Interviewer: The target is the putative tautomerase XF_1725 from Pseudomonadota: MPHVVVKMFPGPSEDKKRALADRITEALIESIGSANESVSVAIQEVPSTRWMADVYRPDIEPNMSKLYKRPGYKPF

The starting antibody Fv is: VH: EVQLVESGGGLVQPGGSLRLSCAASGFTFSEHFMNWVRQAPGKGLEWVSWIVGGGDITYYADSVKGRFTISRDNAKNSLSLQMNSLRDEDTAVYYCARLWTLSKYRGGGVWGQGTTVTVSS VL: DIQMTQSPSSVSASVGDRVTITCRASQGISYVLAWYQQKPGKAPKFLIYAASELASGVPSRFSGSGSGTDFTLTISSLQPEDFATYYCLQQYARAWTFGGGTKVEIK

Predicted structure:
Amino acid sequence: MPHVVVKMFPGPSEDKKRALADRITEALIESIGSANESVSVAIQEVPSTRWMADVYRPDIEPNMSKLYKRPGYKPF
Amino acid sequence: EVQLVESGGGLVQPGGSLRLSCAASGFTFSEHFMNWVRQAPGKGLEWVSWIVGGGDITYYADSVKGRFTISRDNAKNSLSLQMNSLRDEDTAVYYCARLWTLSKYRGGGVWGQGTTVTVSS
Amino acid sequence: DIQMTQSPSSVSASVGDRVTITCRASQGISYVLAWYQQKPGKAPKFLIYAASELASGVPSRFSGSGSGTDFTLTISSLQPEDFATYYCLQQYARAWTFGGGTKVEIK
Repeated sequence: MPHVVVKMFPGPSEDKKRALADRITEALIESIGSANESVSVAIQEVPSTRWMADVYRPDIEPNMSKLYKRPGYKPF
Repeated sequence: EVQLVESGGGLVQPGGSLRLSCAASGFTFSEHFMNWVRQAPGKGLEWVSWIVGGGDITYYADSVKGRFTISRDNAKNSLSLQMNSLRDEDTAVYYCARLWTLSKYRGGGVWGQGTTVTVSS
Repeated sequence: DIQMTQSPSSVSASVGDRVTITCRASQGISYVLAWYQQKPGKAPKFLIYAASELASGVPSRFSGSGSGTDFTLTISSLQPEDFATYYCLQQYARAWTFGGGTKVEIK
């Protein structure tokens, strides 16, 4: 039962966020055979002033070697 | 242009076996979820099976589970359906199809012309 | 498995009529429902995905609505080329299910 949390800066409209959730769901179904009913997608908007404290340091930096896709940016 | 072409249909006796094939072109086959759907004479559509792009995860309708095997060869852009222990109720036109879409970005439903399987004693 | 009950089984209508076809799921399927059109002797054609989104190239006289268990396909002004059988498809569960079909006959 996949659960996906997207953390990103505010900006996209509600329609764009809904479309993003649908495409993430499609990717899971097509890649790993999930049923639509088994997938949940949350989108958490994080202000840019909080990105380093709330996302990068707790989630990205300590897990860098485990990421299947790594960021191309540095800490800022 | 996206094309799907089925082959391998024919007449077979109950208890027999048949292997269907589908040749795909016009898209990156290995990236797409693929399906078999059938339609008995004068009846509606019945989904039979799906397979993920990588070929390692499959699922089947209860009516065919244990008797049919979906597979794909991504090097040859081909989808297959091995049908064993065939029954009269398996008589149908069998379609190869790309059916999954939830968003506008994934191309949507594409069907072949179908191949006919007749199971008769 | 999720059963899809489609009604009516057939309808006879005139060019220009508004035609409504319904599809009911045996349990909630959110909006994960597609509509297909099939003309005699042909493979089905994709009409609608995600309950209400028109597929590319589908005329705007077709529309879909609904969520949960109750879904509707509407043809706002029936044309001669709309003679066909229409099927709904749920793709919410792991096993997919078509409705029984609705045959639209033009007088």

Designer: Every structure and binding effect here comes from a prediction of the interface, not from a measurement.

Interviewer: Numbering sequentially along each chain, heavy (HC) and light (LC), the first edit is HC G53I in CDR-H2. The glycine only grazes target Glu30. What does isoleucine do?

Designer: The modelled interaction gets stronger, and this mutant becomes the running best. HC Ile53 rests against target Glu30 and Ser31, and its backbone hydrogen bonds to that of Glu30, although HC Arg106 stops packing against target Glu26. The added side chain probably fills empty space beside the target helix.

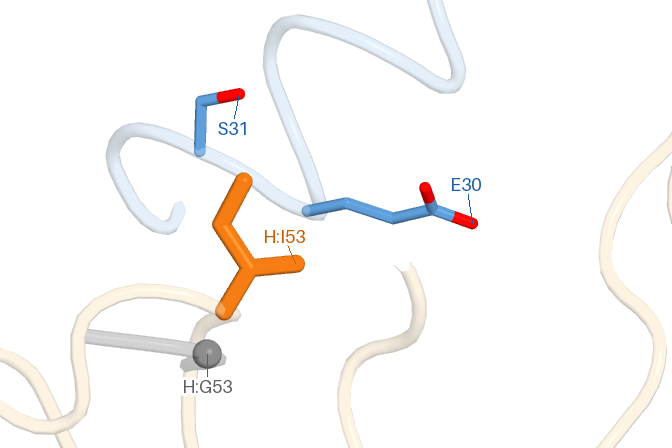
HC G53I beside target Glu30 and Ser31, with the old side chain gray, the new one orange and target residues blue. Throughout, dashed lines are the polar contacts of just the one model drawn; only those that persist from model to model count as bonds in the text.

Interviewer: HC Trp100 in CDR-H3 has no consistent target contact once HC Ile53 is in place. How does HC W100L fare?

Designer: It is expected to help, so it is carried forward too. HC Leu100 lies against target Ile29 and Glu30, and HC Arg106 regains its packing with target Glu26. A smaller hydrophobic group seems to fit this helix face better than the bulky indole.

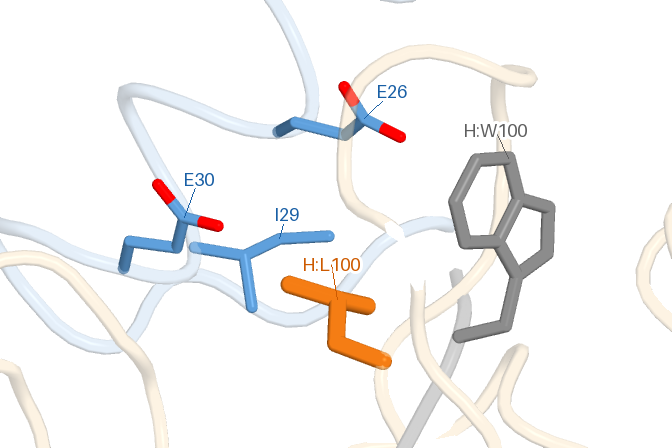
HC W100L with target Glu26, Ile29 and Glu30.

Interviewer: What about LC R94Y in CDR-L3, where the arginine leans on target Ala35?

Designer: Predicted affinity is lower, so arginine stays. The tyrosine touches target Ser34 as well as Ala35, but HC Ser103 loses a hydrogen bond to target Glu26. Accommodating a rigid ring here may disturb the fit elsewhere, outweighing the local gain.

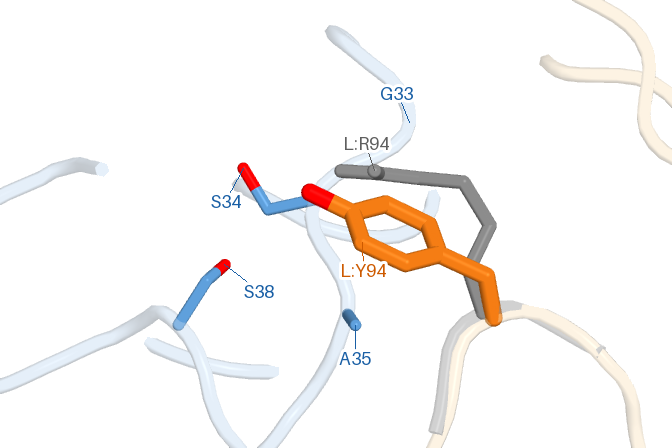
LC R94Y with target Gly33, Ser34, Ala35 and Ser38.

Interviewer: LC Tyr31 in CDR-L1 hydrogen bonds to target Asp22. What happens with LC Y31T?

Designer: Predicted affinity is about the same, and the running best keeps tyrosine. The shorter threonine makes no lasting contact with the target. That suggests the hydrogen bond is worth little, perhaps because water can satisfy the aspartate just as well.

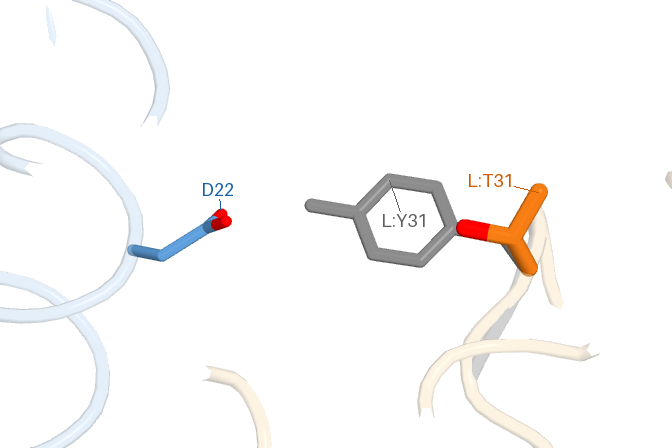
LC Y31T with target Asp22.

Interviewer: And LC Y31F, which keeps the ring but drops the hydroxyl available to target Asp22?

Designer: It is computed to be neutral and is not kept. Phenylalanine has no stable hold on the target either. Taken with threonine, it implies that neither the hydroxyl nor the ring contributes much here.

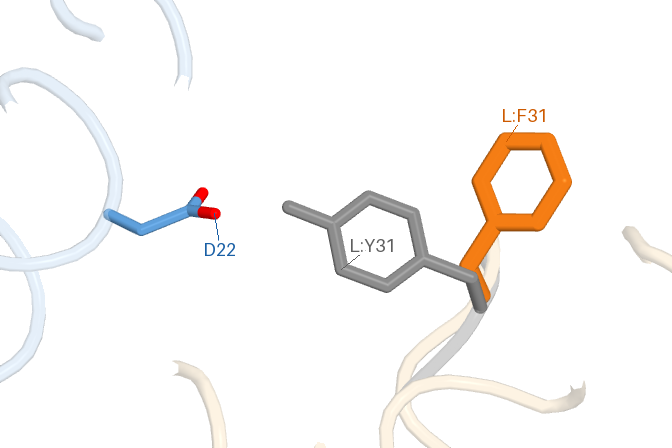
LC Y31F with target Asp22.

Interviewer: HC Arg106 in CDR-H3 lies against target Glu26 and Glu30 and forms a salt bridge with Glu30. What does HC R106P do?

Designer: The modelled interaction gets far weaker, and arginine remains. Proline does not engage the target, and HC Phe33 and Leu100 both lose target Ile29. HC Trp50 picks up that isoleucine, while HC Tyr59 packs and hydrogen bonds at target Gly33. Losing the charge pair, possibly along with a change in loop shape, appears to shift the whole fit.

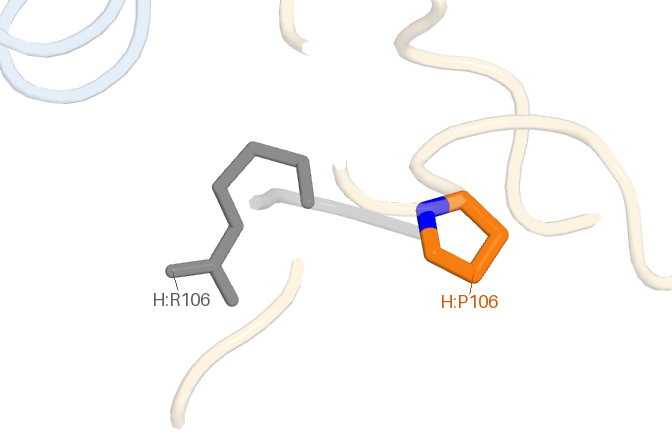
HC R106P, with the previous binder laid onto the new pose and no target residue near enough to draw.

Interviewer: Its neighbor, HC Tyr105, rests on target Arg23. How does HC Y105P compare with the running best?

Designer: It is expected to be a similar binder, so tyrosine stays. Proline gives up the target contact, HC Ser103 gains packing with target Asp22, and HC Arg106 loses its packing with target Glu26. The contact with target Arg23 looks dispensable, and tolerance for proline evidently can differ between adjacent positions.

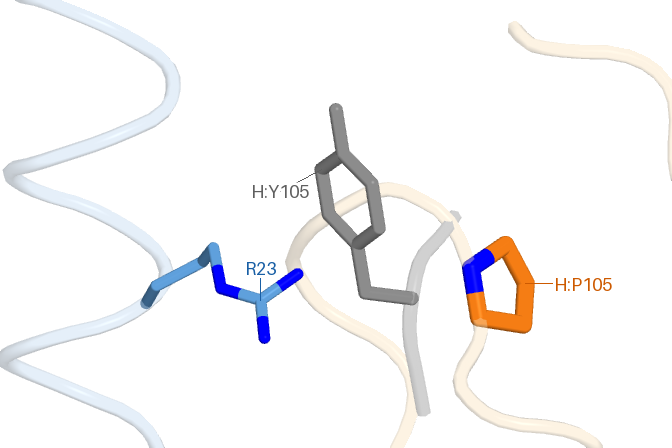
HC Y105P with target Arg23.

Interviewer: In CDR-H1, HC Phe33 sits against target Ile29 and Glu30. What is the call on HC F33W?

Designer: It is computed to be strongly unfavorable and is set aside. Tryptophan reaches the same target residues, but HC Leu100 loses its contact with both. The larger ring probably crowds a patch that these binder side chains have to share.

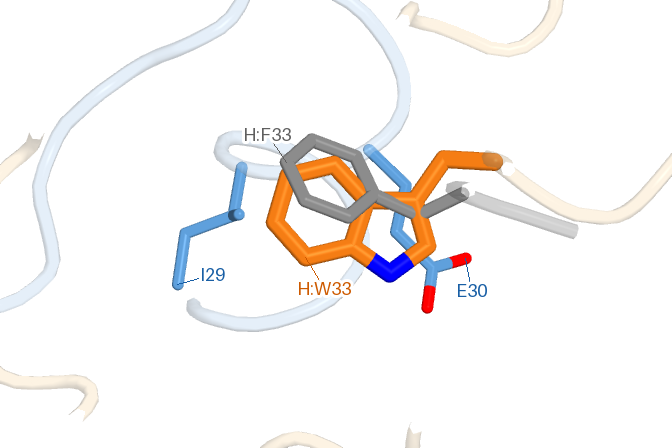
HC F33W with target Ile29 and Glu30.

Interviewer: LC Val32 in CDR-L1 touches target Asn36. What comes of LC V32L?

Designer: This mutant is expected to be a weaker binder, so valine is retained. Leucine still touches target Asn36, and the contacts do not explain the difference. The space may simply suit a shorter side chain.

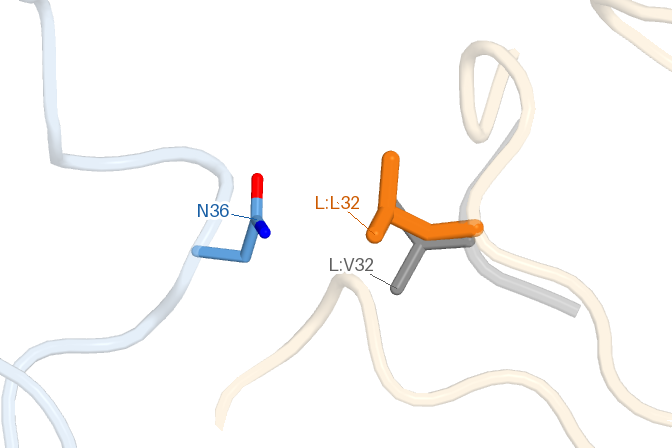
LC V32L with target Asn36.

Interviewer: HC Val52 in CDR-H2 meets target Glu30 and Ser31. How about HC V52Y?

Designer: Predicted affinity is far lower, and the running best stands. The complex has no reliable predicted arrangement, so new contacts cannot be assigned. One plausible reading is that tyrosine is too large for a position so close to the helix.

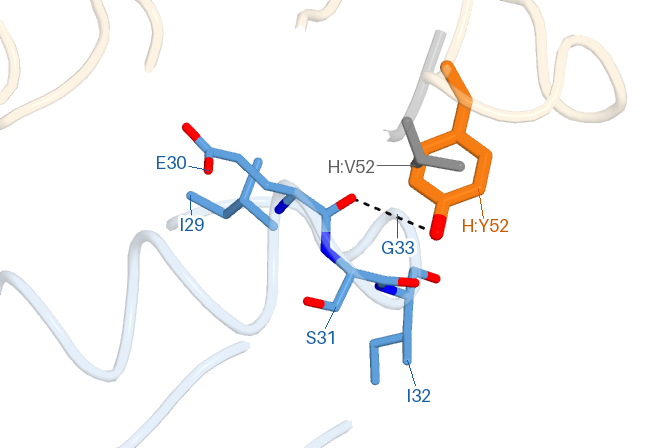
HC V52Y with target Ile29, Glu30, Ser31, Ile32 and Gly33.

Interviewer: Back at HC Arg106, with its packing on target Glu26 and Glu30 and its salt bridge to the latter, what does HC R106W give?

Designer: It is expected to hurt, so arginine stays. Tryptophan hydrogen bonds to target Glu30, but the salt bridge and the packing are gone. A neutral donor seems only a partial substitute for a positive charge, which fits the larger penalty for proline, whose side chain offers neither.

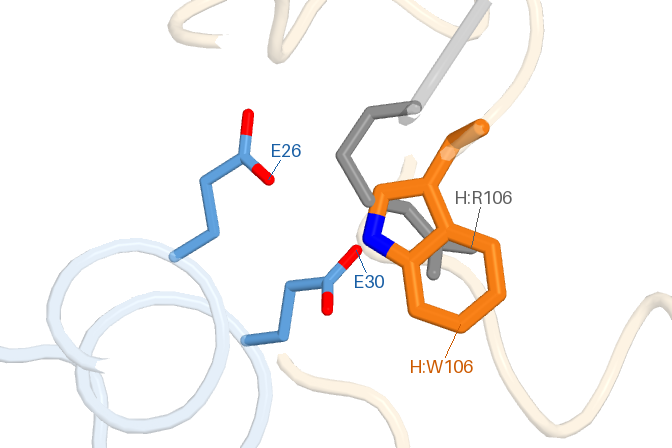
HC R106W with target Glu26 and Glu30.

Interviewer: LC Gln91 in CDR-L3 just brushes target Asn36. What if LC Q91N shortens it?

Designer: The modelled interaction gets weaker, and the edit is dropped. Asparagine is just as marginal at target Asn36, but the heavy chain contacts change. HC Thr101 takes over target Ile29 and Glu30 from HC Leu100 and hydrogen bonds to Glu30, while HC Arg106 comes away from target Glu26. The glutamine may act indirectly, by supporting CDR-H3.

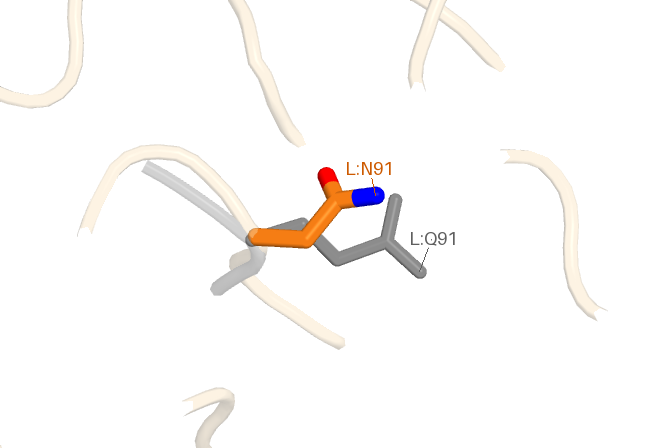
LC Q91N, with no target residue near enough to draw.

Interviewer: HC Leu102 in CDR-H3 nestles among target Asp22, Thr25 and Glu26, and its backbone hydrogen bonds to Glu26. What follows from HC L102T?

Designer: The mutant is expected to be a much weaker binder, so leucine remains. Threonine trades those contacts for a hydrogen bond to the backbone of target Asp22. HC Phe33 loses target Ile29, and HC Leu100 loses both Ile29 and Glu30. As with HC R106P, HC Trp50 meets target Ile29 and HC Tyr59 meets target Gly33. Leucine's nonpolar bulk likely anchors the loop in a way a small polar group cannot.

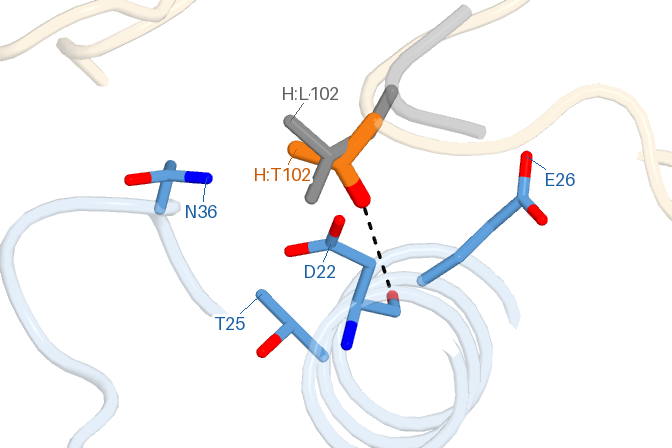
HC L102T with target Asp22, Thr25, Glu26 and Asn36.

Interviewer: HC F33L replaces the ring lying against target Ile29 and Glu30 with a branched chain. How does that come out?

Designer: Predicted affinity is higher, and the edit joins the running best. HC Leu33 preserves the packing and adds a hydrogen bond from its backbone to target Glu30. A smaller hydrophobic residue may let the backbone approach more closely, consistent with the penalty for tryptophan.

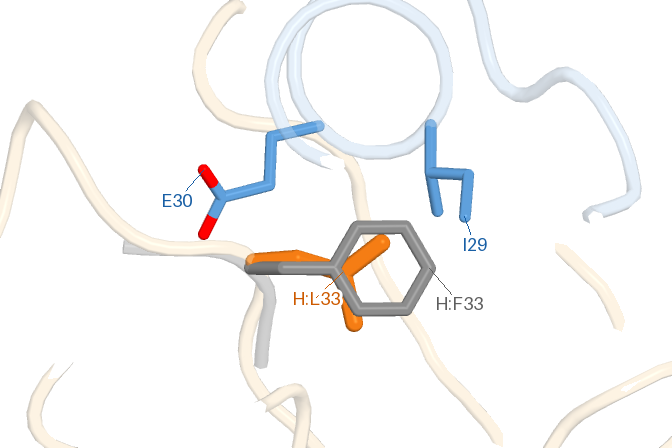
HC F33L with target Ile29 and Glu30.

Interviewer: With HC Leu33 now on target Ile29 and Glu30, what about HC L33N, similar in size but polar?

Designer: That is expected to hurt a great deal, so leucine is kept. Asparagine retains the backbone hydrogen bond and the packing at target Glu30 but loses Ile29. Compactness alone is apparently not enough, and the position seems to need a nonpolar surface facing that isoleucine.

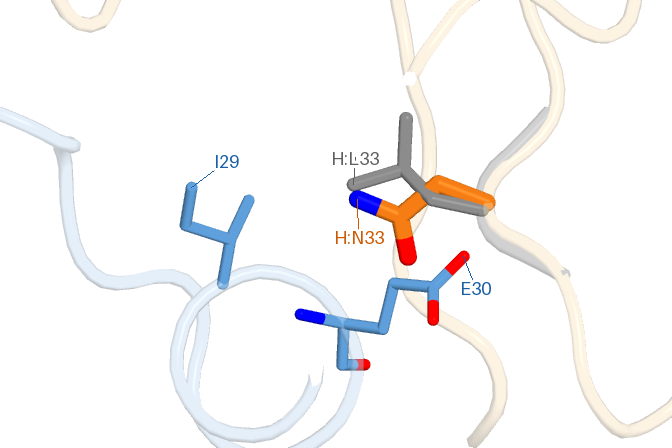
HC L33N with target Ile29 and Glu30.

Interviewer: HC Tyr105 still rests on target Arg23. What does removing its hydroxyl with HC Y105F do?

Designer: The modelled interaction is essentially unchanged, and so the running best stays. Phenylalanine lies against target Arg23 as tyrosine does, which suggests the hydroxyl adds little.

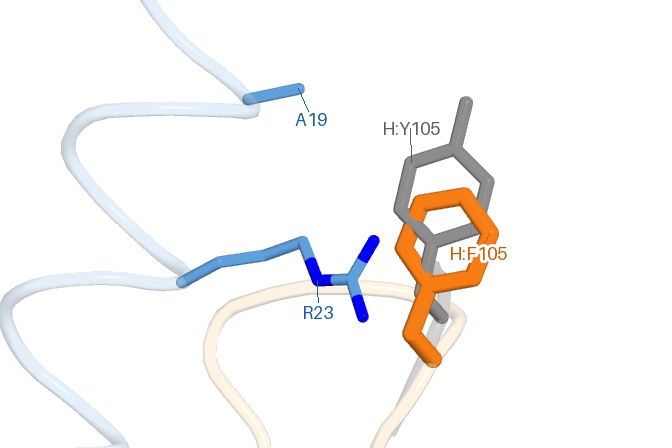
HC Y105F with target Ala19 and Arg23.

Interviewer: And HC Y105Q, which swaps the ring on target Arg23 for a flexible amide?

Designer: Predicted affinity holds about level, and tyrosine is retained. Glutamine also reaches target Arg23. With proline, phenylalanine and glutamine all tolerated, this side chain probably bears little of the load.

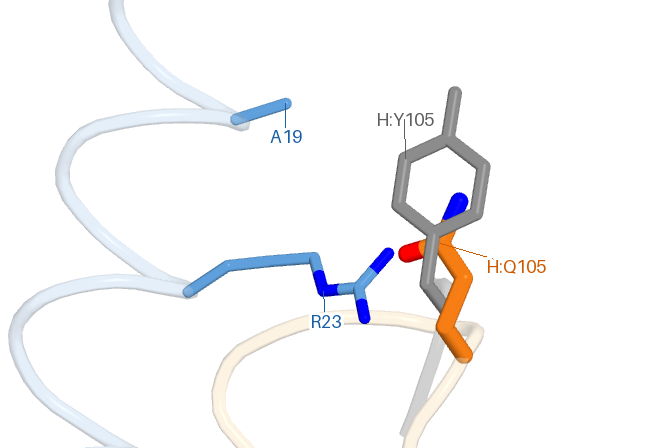
HC Y105Q with target Ala19 and Arg23.

Interviewer: In the running best, HC Val52 touches target Glu30. How does HC V52T fare?

Designer: It is computed to make little difference, so valine stays. Threonine contacts target Ser31 along with Glu30. It has nearly the shape of valine, so the contrast with tyrosine suggests that size matters more than polarity here.

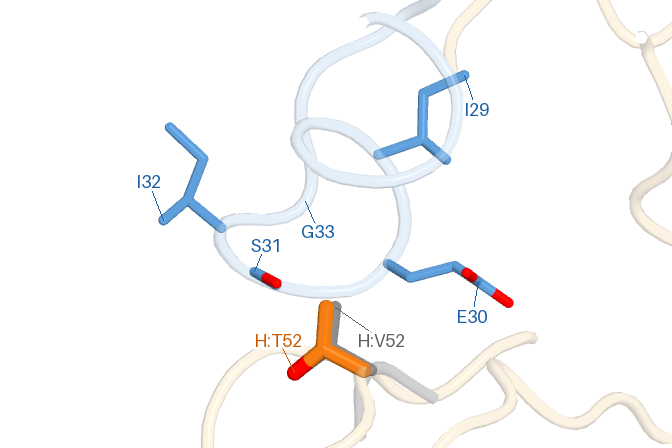
HC V52T with target Ile29, Glu30, Ser31, Ile32 and Gly33.

Interviewer: Which design ranks highest overall?

Designer: The one carrying HC G53I, W100L and F33L. It is expected to be a far stronger binder than the start, with moderate confidence in its predicted interface.

Its sequence is: VH: EVQLVESGGGLVQPGGSLRLSCAASGFTFSEHLMNWVRQAPGKGLEWVSWIVIGGDITYYADSVKGRFTISRDNAKNSLSLQMNSLRDEDTAVYYCARLLTLSKYRGGGVWGQGTTVTVSS VL: DIQMTQSPSSVSASVGDRVTITCRASQGISYVLAWYQQKPGKAPKFLIYAASELASGVPSRFSGSGSGTDFTLTISSLQPEDFATYYCLQQYARAWTFGGGTKVEIK

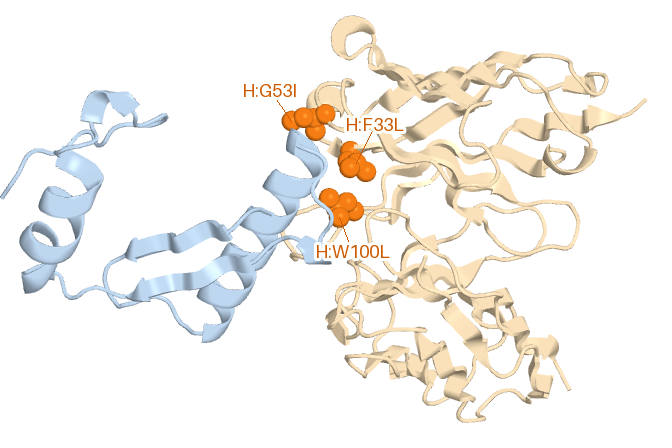
The whole final complex, with the target pale blue, the binder pale orange and side chains that differ from the start as orange spheres.

Interviewer: What does this target want from a binder?

Designer: The predictions favor medium-sized aliphatic side chains along the target helix from Asp22 to Ser31. HC Leu33 and Leu100 share target Ile29 and Glu30, HC Ile53 covers target Glu30 and Ser31, and HC Leu102 sits among target Asp22, Thr25 and Glu26. Acidic as this face is, it seems to reward nonpolar packing, together with a positive charge at HC Arg106 to pair with target Glu30.

Around that core, the predictions favor a small branched residue at HC position 52, and keeping LC Val32, Gln91 and Arg94. LC Tyr92 makes backbone hydrogen bonds with target Asn36 and Glu37, and HC Ser103 bonds to target Glu26, though no mutant tests either residue. LC position 31 and HC position 105 look tolerant.

The choices to avoid, on these predictions, are bulky rings at HC positions 33, 52 and 100, small polar replacements for HC Leu33 or Leu102, and giving up the charge of HC Arg106.